# Mutational analysis of a nanobody designed against a Bacillota nucleotidyltransferase domain-containing protein

Target sequence: MPEASSDSRKNNSKARNTDLGEPISSLVHILSQVSEIERVILFGSRARGDHEERSDIDLAVDAPNMEIAKWDETCLLMAENSKTLLAIDLIWLQRAPNRLVQRIQSEGVIVFERENQSIH

Starting nanobody sequence: EVQLVESGGGLVQPGGSLRLSCAASDYTFSELVFGWYRQAPGKGREFVAAIYRDGSGSYADSVKGRFTISRDNSKNTVYLQMNSLRAEDTAVYYCAAVRSIYVGRPYWGQGTQVTVSS

A model of the two together, with the target as the first chain:
């Protein structure tokens, strides 16, 4: 009955890091087309793996050089092109409250990273 | 919660003008990004214009030079000035809003009919 931790079996899945599934994969694709976005980070219950089918989608956007008008454009782009009825909590990391930033850092999973900037 | 109410639709002749309004009920108007969308019978909804918090906007190619989006933060209202109207502009026009700080689901108005016919 009380077997060894099941966390290692869950953590062997690539779904946490690279295999996102719908609707998350489509949303990440939309964001990846915005050149100012350096990373997209999944957080919340879907990143922890304890979500339900109707859980919100929590995405943080790392865009340190983005201007406010471009963020506004990005929000509308997501709303226009999203195919999901699920709520999307889209957080601009550089403008988020510190406690939320700490939560994202502790539980978040990077689901997109722009390679040109971080590899050198 | 944001409620959006469109007005100003109607029947107009080709070449005419019409001004649509979108009144927002939420005192956080300055945090919102707005768009106008339209849907003709039997067609999908299409983007028309957007206005951002800094007053800049973007337009679909089909309406550039004819339509102007603007916002008046003191009246919590977004406008779409439509000039040189054509039959293909006939549609139900919808105002949409999203929050620019923490995006949830978009808010939609109920629509206002624009008919361009001689």
């Amino acid at each position: 009955m009380p077997e060894a931790s099941s966390d290692s079996r869950k953590n062997n899945s690539k779904a946490r890091n690279t295999d996102l599934g719908e609707p998350i994969s489509s949303l990440v694709h939309i964001l990846s087309q915005v050149s100012e976005i350096e990373r997209v980070i999944l957080f919340g219950s879907r990143a922890r793996g304890d979500h339900e089918e109707r859980s919100d989608i929590d995405l943080a956007v790392d865009a340190p050089n983005m201007e406010i008008a471009k963020w506004d454009e990005t929000c509308l782009l997501m709303a226009e092109n999203s195919k999901t009825l699920l709520a999307i909590d889209l957080i601009w990391l550089q403008r988020a409250p510190n406690r939320l930033v700490q939560r994202i850092q502790s539980e978040g999973v990077i689901v997109f990273e722009r390679e040109n900037q971080s590899i050198h | 919660e944001v409620q959006l109410v469109e007005s100003g639709g109607g029947l107009v002749q080709p070449g005419g003008s019409l001004r649509l309004s979108c009144a927002a009920s939420d005192y956080t108007f300055s945090e919102l990004v707005f768009g106008w969308y339209r849907q003709a019978p039997g067609k999908g909804r299409e983007f028309v214009a957007a206005i951002y918090r800094d007053g800049s906007g973007s337009y679909a190619d089909s309406v550039k030079g004819r339509f102007t989006i603007s916002r008046d933060n003191s009246k919590n209202t977004v406008y779409l000035q439509m000039n040189s109207l054509r039959a293909e502009d006939t549609a139900v026009y919808y105002c949409a809003a999203v929050r620019s700080i923490y995006v949830g689901r978009p808010y939609w108005g109920q629509g206002t009919q624009v008919t361009v016919s001689s």

The site comprised a helical stretch of the target from Ile68 to Glu80, loop residues Thr84 and Leu86, and a strand from Ile88 to Leu90. Both chains are numbered sequentially, without an antibody numbering scheme. All structures and outcomes were computed, and none was tested experimentally. Each trial was compared with the parent sequence, the best design up to that point.

(1) Y102L replaced a CDR3 tyrosine that grazed the target's Asp89. Incorporating it was predicted to reduce affinity. No reliable pose emerged, leaving the loss unexplained.

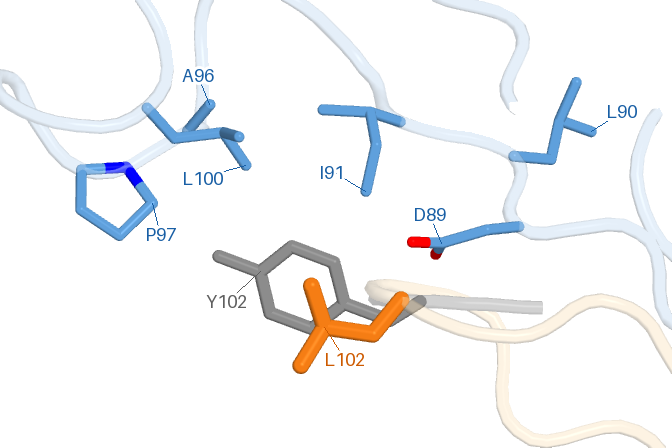
Y102L overlaid on the parent pose near Asp89 and Leu90, with the old side chain gray, the new one orange and target residues blue. The close-ups each come from a single predicted structure, whose polar contacts are dashed; the text goes by what most predictions agree on, which may be fewer bonds.

(2) I101G removed a CDR3 side chain that brushed the target's Leu90. Relative to the parent sequence, it strengthened the modelled association and was kept. Gly101 formed a backbone hydrogen bond to the target's Trp71, while binder Ser100 exchanged its own for a hydrogen bond to the target's Asp72. Glycine probably let the loop settle closer.

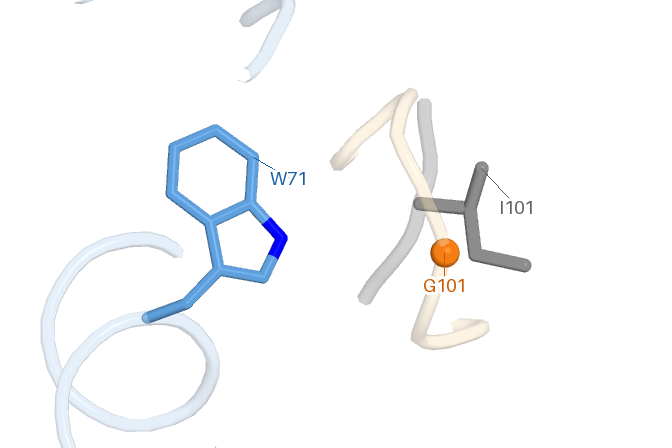
I101G beside target Trp71.

(3) Y102G and P106M altered CDR3 together. Tyr102 now shared a backbone hydrogen bond with the target's Trp92 and lay against Arg95, Ala96, Pro97 and Leu100; Pro106 rested on the target's Ala79. The predicted result was far better, and both mutations were retained. Gly102 merely skimmed the target's Ile88, whereas Met106 covered Ala79 and Glu80. The longer methionine may have improved packing, although neither mutation was tested alone.

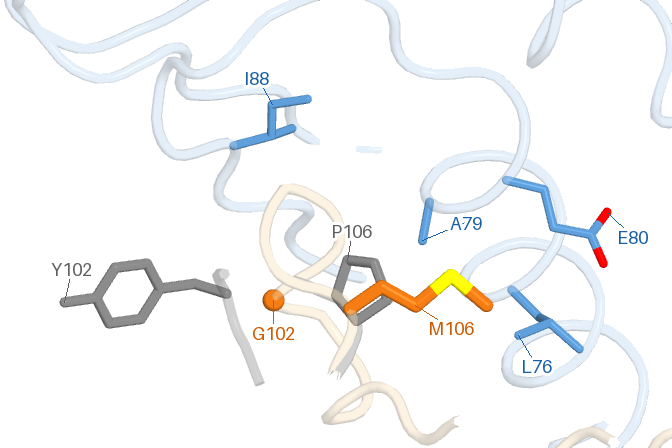
Y102G and P106M near target Ala79, Glu80 and Ile88, with the old binder overlaid on the new pose.

(4) V98Y and M106L changed CDR3 residues lying against the target's Leu76 and Ala79, and Ala79 and Glu80, respectively. With both included, the binder was expected to fall far short of the parent sequence. Its pose was uncertain, so neither mutation could be singled out.

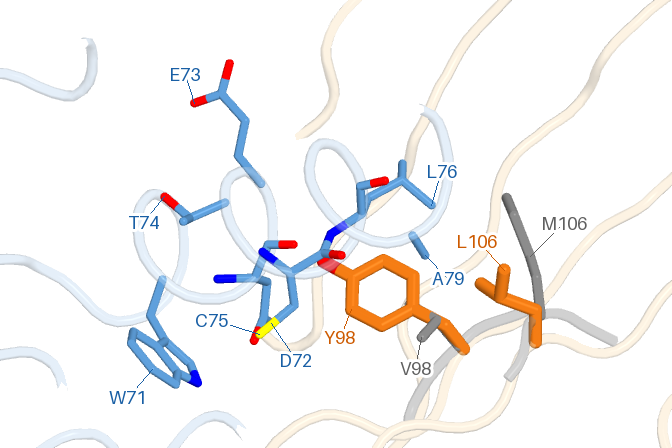
V98Y and M106L overlaid on the parent pose near target Cys75, Leu76 and Ala79.

(5) R53I replaced a CDR2 arginine that contacted the target's Ile68 and held Asp72 through packing, a salt bridge and a backbone hydrogen bond. The modelled variant appeared to be a much weaker binder. Ile53 scarcely reached Asp72, the pose shifted, and framework Tyr37 lost its hydrogen bond to the target's Glu80. The charge pair had probably anchored CDR2.

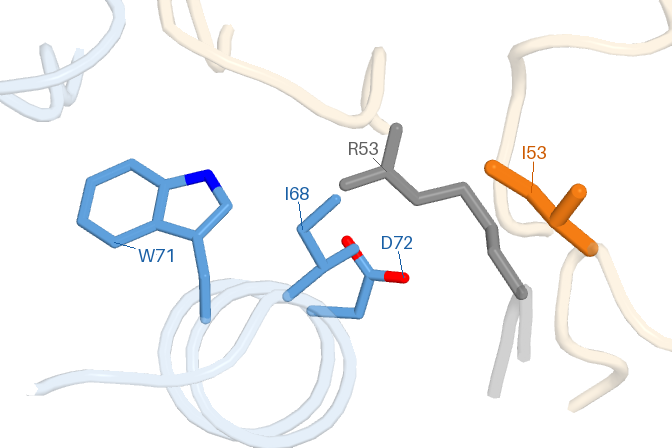
R53I beside target Ile68, Trp71 and Asp72.

(6) V33S introduced a hydroxyl where a CDR1 valine rested on the target's Asp72. Engineering it in gave a far looser predicted partner. Ser33 gained a hydrogen bond to Asp72, but the Tyr37 bond to the target's Glu80 disappeared, as did CDR2 contacts with Ile68 and Ala69. Valine's shape seemingly mattered more than an extra polar bond.

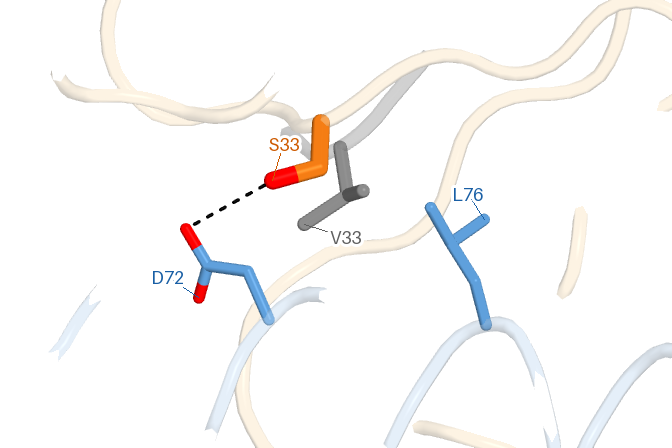
V33S beside target Asp72 and Leu76.

(7) R53K and S100P replaced the arginine paired with the target's Asp72 and a serine hydrogen-bonded to its Trp71. Incorporating them was predicted to reduce affinity sharply. Lys53 preserved the Asp72 interactions but missed Ile68, while Pro100 lay against the target's Cys75 without the Trp71 bond. Lysine's shorter reach, proline's rigidity or the missing hydroxyl could have been responsible.

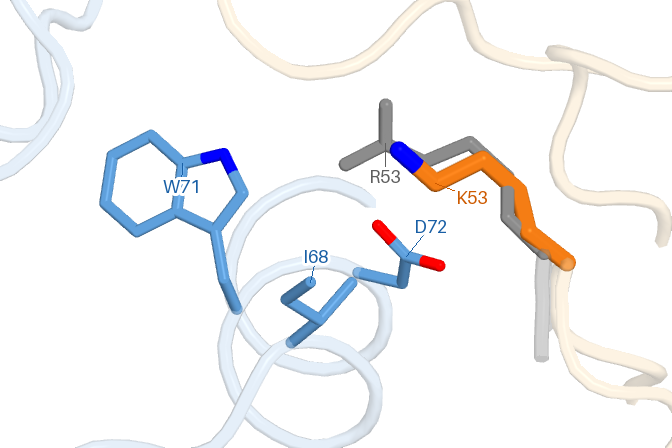
R53K beside target Ile68, Trp71 and Asp72.

(8) M106D placed an acid where methionine covered the target's Ala79 and Glu80. Relative to the parent sequence, it greatly weakened the computed association. Asp106 made no lasting contact, probably being too short to pack and repelled by Glu80.

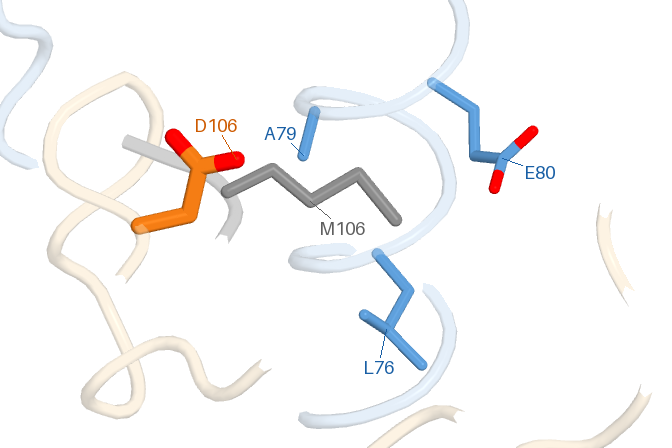
M106D beside target Leu76, Ala79 and Glu80.

(9) D54N and G101E changed a CDR2 aspartate resting on the target's Ala69 and a glycine whose backbone now bonded to that of the target's Leu90. In short, the prediction was far worse. Asn54 only grazed Ala69, and Glu101 brushed Trp71 and Leu90 without the backbone bond. Crowding at the strand was plausible, but the two effects were inseparable.

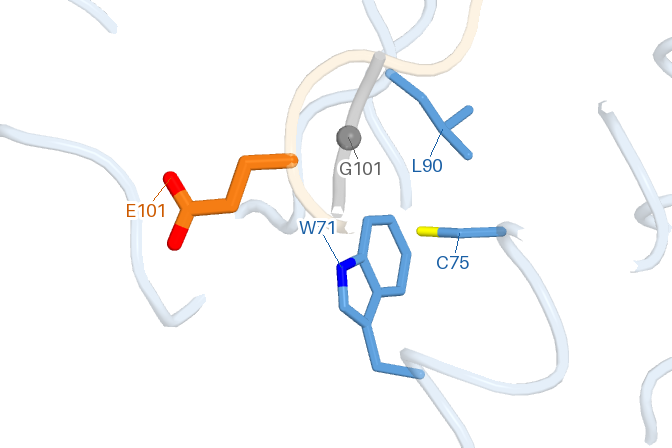
G101E beside target Trp71, Cys75 and Leu90.

(10) V103W enlarged a CDR3 valine nestled among the target's Cys75, Met78, Ala79, Ile88 and Leu90, with a backbone hydrogen bond to Ile88. A binder carrying it was expected to underperform the parent sequence badly. Trp103 lost these contacts and lay against the target's Ile91, suggesting that the hydrophobic pocket was too small for an indole.

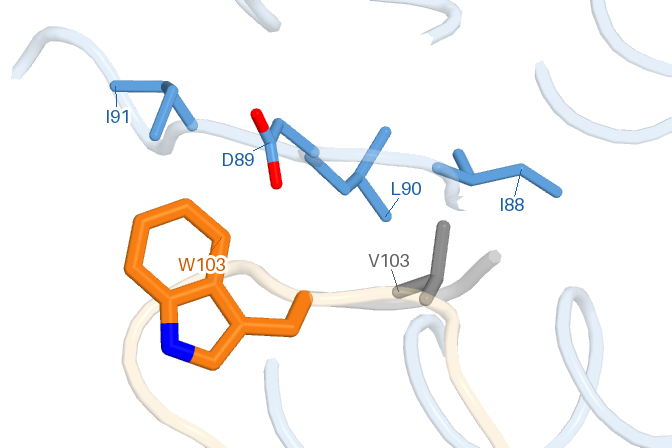
V103W near target Ile88 to Ile91, with the old binder overlaid on the new pose.

(11) G102H added a side chain where glycine skimmed the target's Ile88. Modelled in complex, the variant seemed a stronger binder and became the parent sequence. His102 touched the target's Ile88 and Asp89 only lightly, so the contacts did not explain the gain.

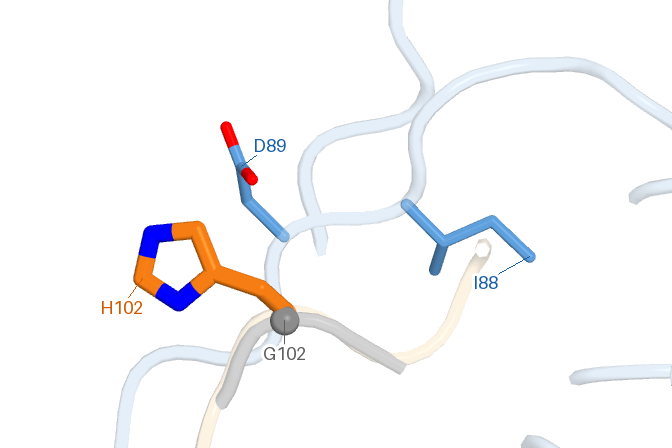
G102H beside target Ile88 and Asp89.

(12) Y52N and R53L replaced a CDR2 tyrosine spanning the target's Ala69, Asp72 and Glu73, and the arginine paired with Asp72. Together they offered the target a much looser predicted partner. Asn52 retained only Asp72, which Leu53 hardly reached. Losing the aromatic surface and the charge may both have contributed.

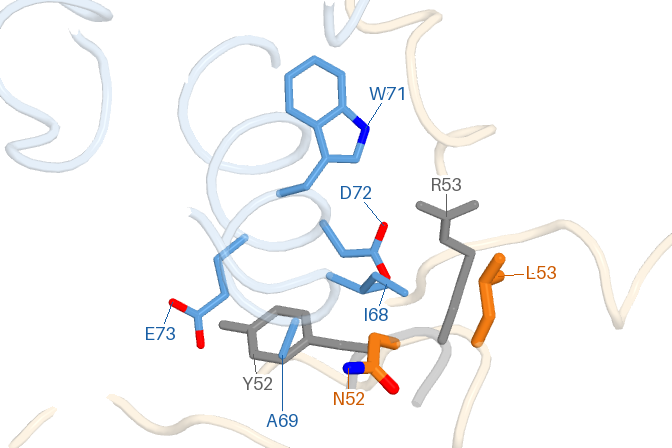
Y52N and R53L beside target Ile68, Ala69, Asp72 and Glu73.

(13) G101V placed a branched residue at the backbone bond with the target's Leu90. Incorporating it was predicted to lower affinity substantially. Val101 merely grazed the target's Leu90 and Ile91, and both that bond and the one from binder Ser100 to the target's Trp71 vanished. The loop probably needed glycine's compactness or unusual backbone angles.

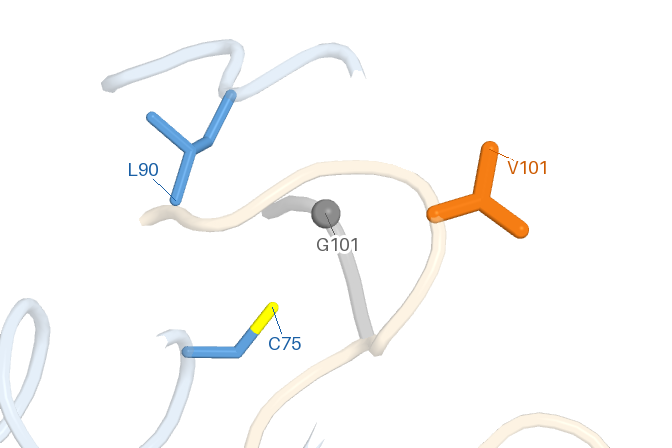
G101V beside target Cys75 and Leu90.

(14) G101S and M106L altered the glycine bonded to the target's Leu90 and the methionine covering its Ala79 and Glu80. Against the parent sequence, the modelled association weakened greatly. Ser101 only brushed the target's Trp71, and Leu106 kept Ala79 alone. Even serine may have disturbed the backbone pairing, though leucine could have shared the cost.

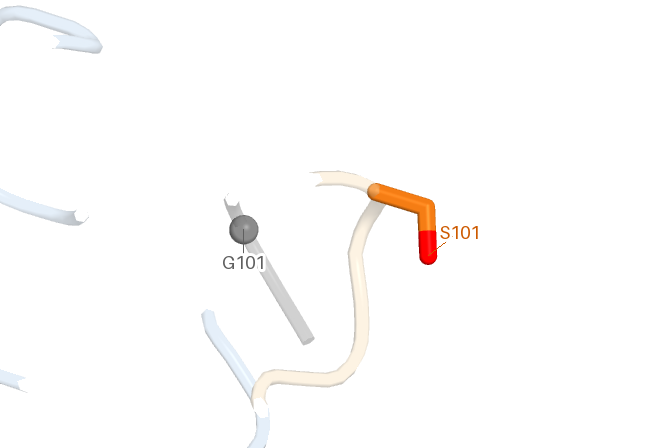
G101S with the old binder overlaid on the new pose, and no target residue near enough to draw.

(15) R53W substituted an aromatic residue for the arginine contacting the target's Ile68 and Asp72. The computed verdict was much worse. No dependable pose was obtained, but tryptophan could not have supplied the salt bridge.

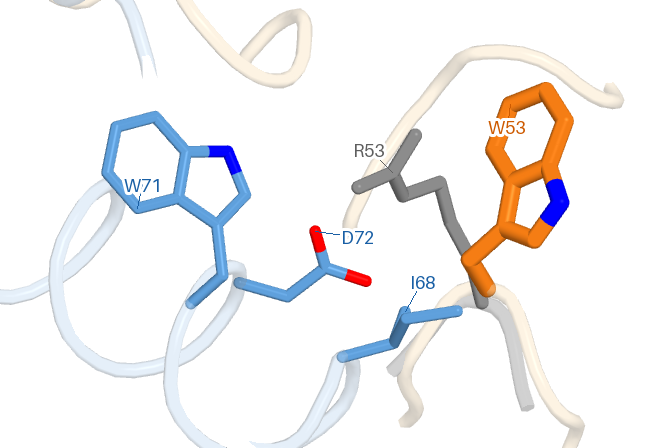
R53W with target Ile68, Trp71 and Asp72.

(16) R53G removed the same side chain from the target's Ile68 and Asp72. With it included, the binder was expected to trail the parent sequence by a wide margin. Gly53 made no stable contact, the pose moved, and binder Tyr52 left the target's Ala69 and Glu73. Since small and bulky neutral replacements both fared poorly, the missing charge was the likely common cause.

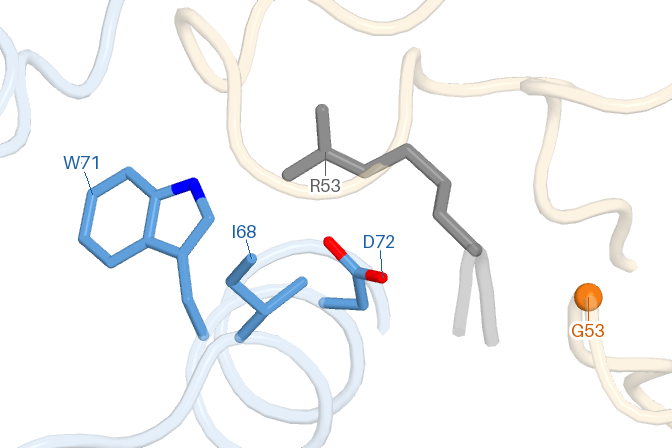
R53G with target Ile68, Trp71 and Asp72.

(17) H102Y and M106G replaced the histidine grazing the target's Ile88 and Asp89 and the methionine over its Ala79 and Glu80. The modelled variant appeared to bind far more weakly. Tyr102 kept the light contacts, whereas Gly106 held none and binder Tyr37 lost its bond to Glu80. Lost methionine packing was the likelier cause, although it was not isolated.

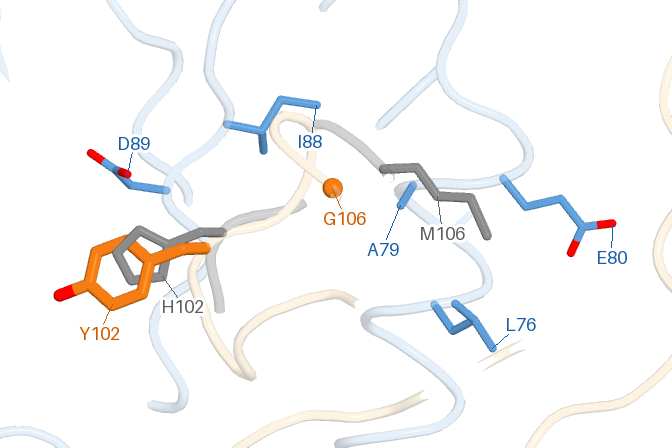
H102Y and M106G near target Ala79, Glu80, Ile88 and Asp89.

(18) V98I lengthened the valine resting on the target's Leu76 and Ala79. Engineering it in left predicted binding essentially unchanged, and it was not adopted. Ile98 contacted the target's Cys75 and Leu76, apparently trading one hydrophobic contact for another.

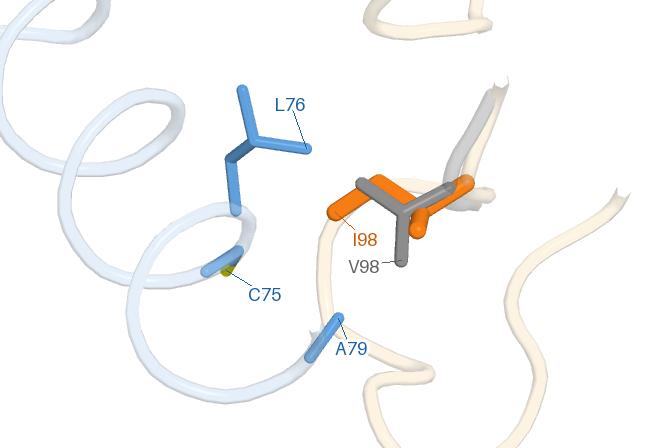
V98I beside target Cys75, Leu76 and Ala79.

The best design came from trial 11 and differed from the start by I101G, Y102H and P106M. It was predicted to bind far better, with a confidently modelled interface.

Final sequence: EVQLVESGGGLVQPGGSLRLSCAASDYTFSELVFGWYRQAPGKGREFVAAIYRDGSGSYADSVKGRFTISRDNSKNTVYLQMNSLRAEDTAVYYCAAVRSGHVGRMYWGQGTQVTVSS

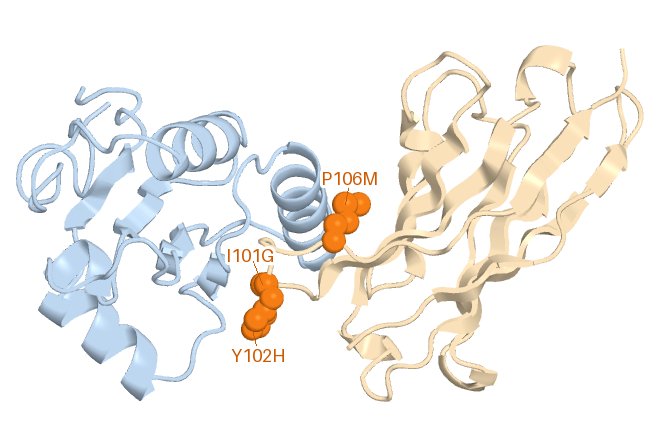
The final complex, with the target pale blue, the binder pale orange and side chains differing from the start as orange spheres.

Along the target's helix, the predictions favored binder Arg53 paired with Asp72, supported by aromatic Tyr52 and nonpolar Val33, with Asp54 against Ile68 and Ala69. They also favored binder Ser100 bonded to the target's Trp71 and Asp72, valine or isoleucine at position 98 over Leu76, flexible Met106 across Ala79 and Glu80, and Tyr37 bonded to Glu80. At the target's strand, they favored binder Gly101 and compact, hydrophobic Val103, whose backbones paired with Leu90 and Ile88, respectively. Histidine was preferred to glycine at position 102, for unclear reasons. The predictions disfavored neutral residues at binder position 53, serine at 33, any side chain tried at 101, tryptophan at 103 and aspartate at 106.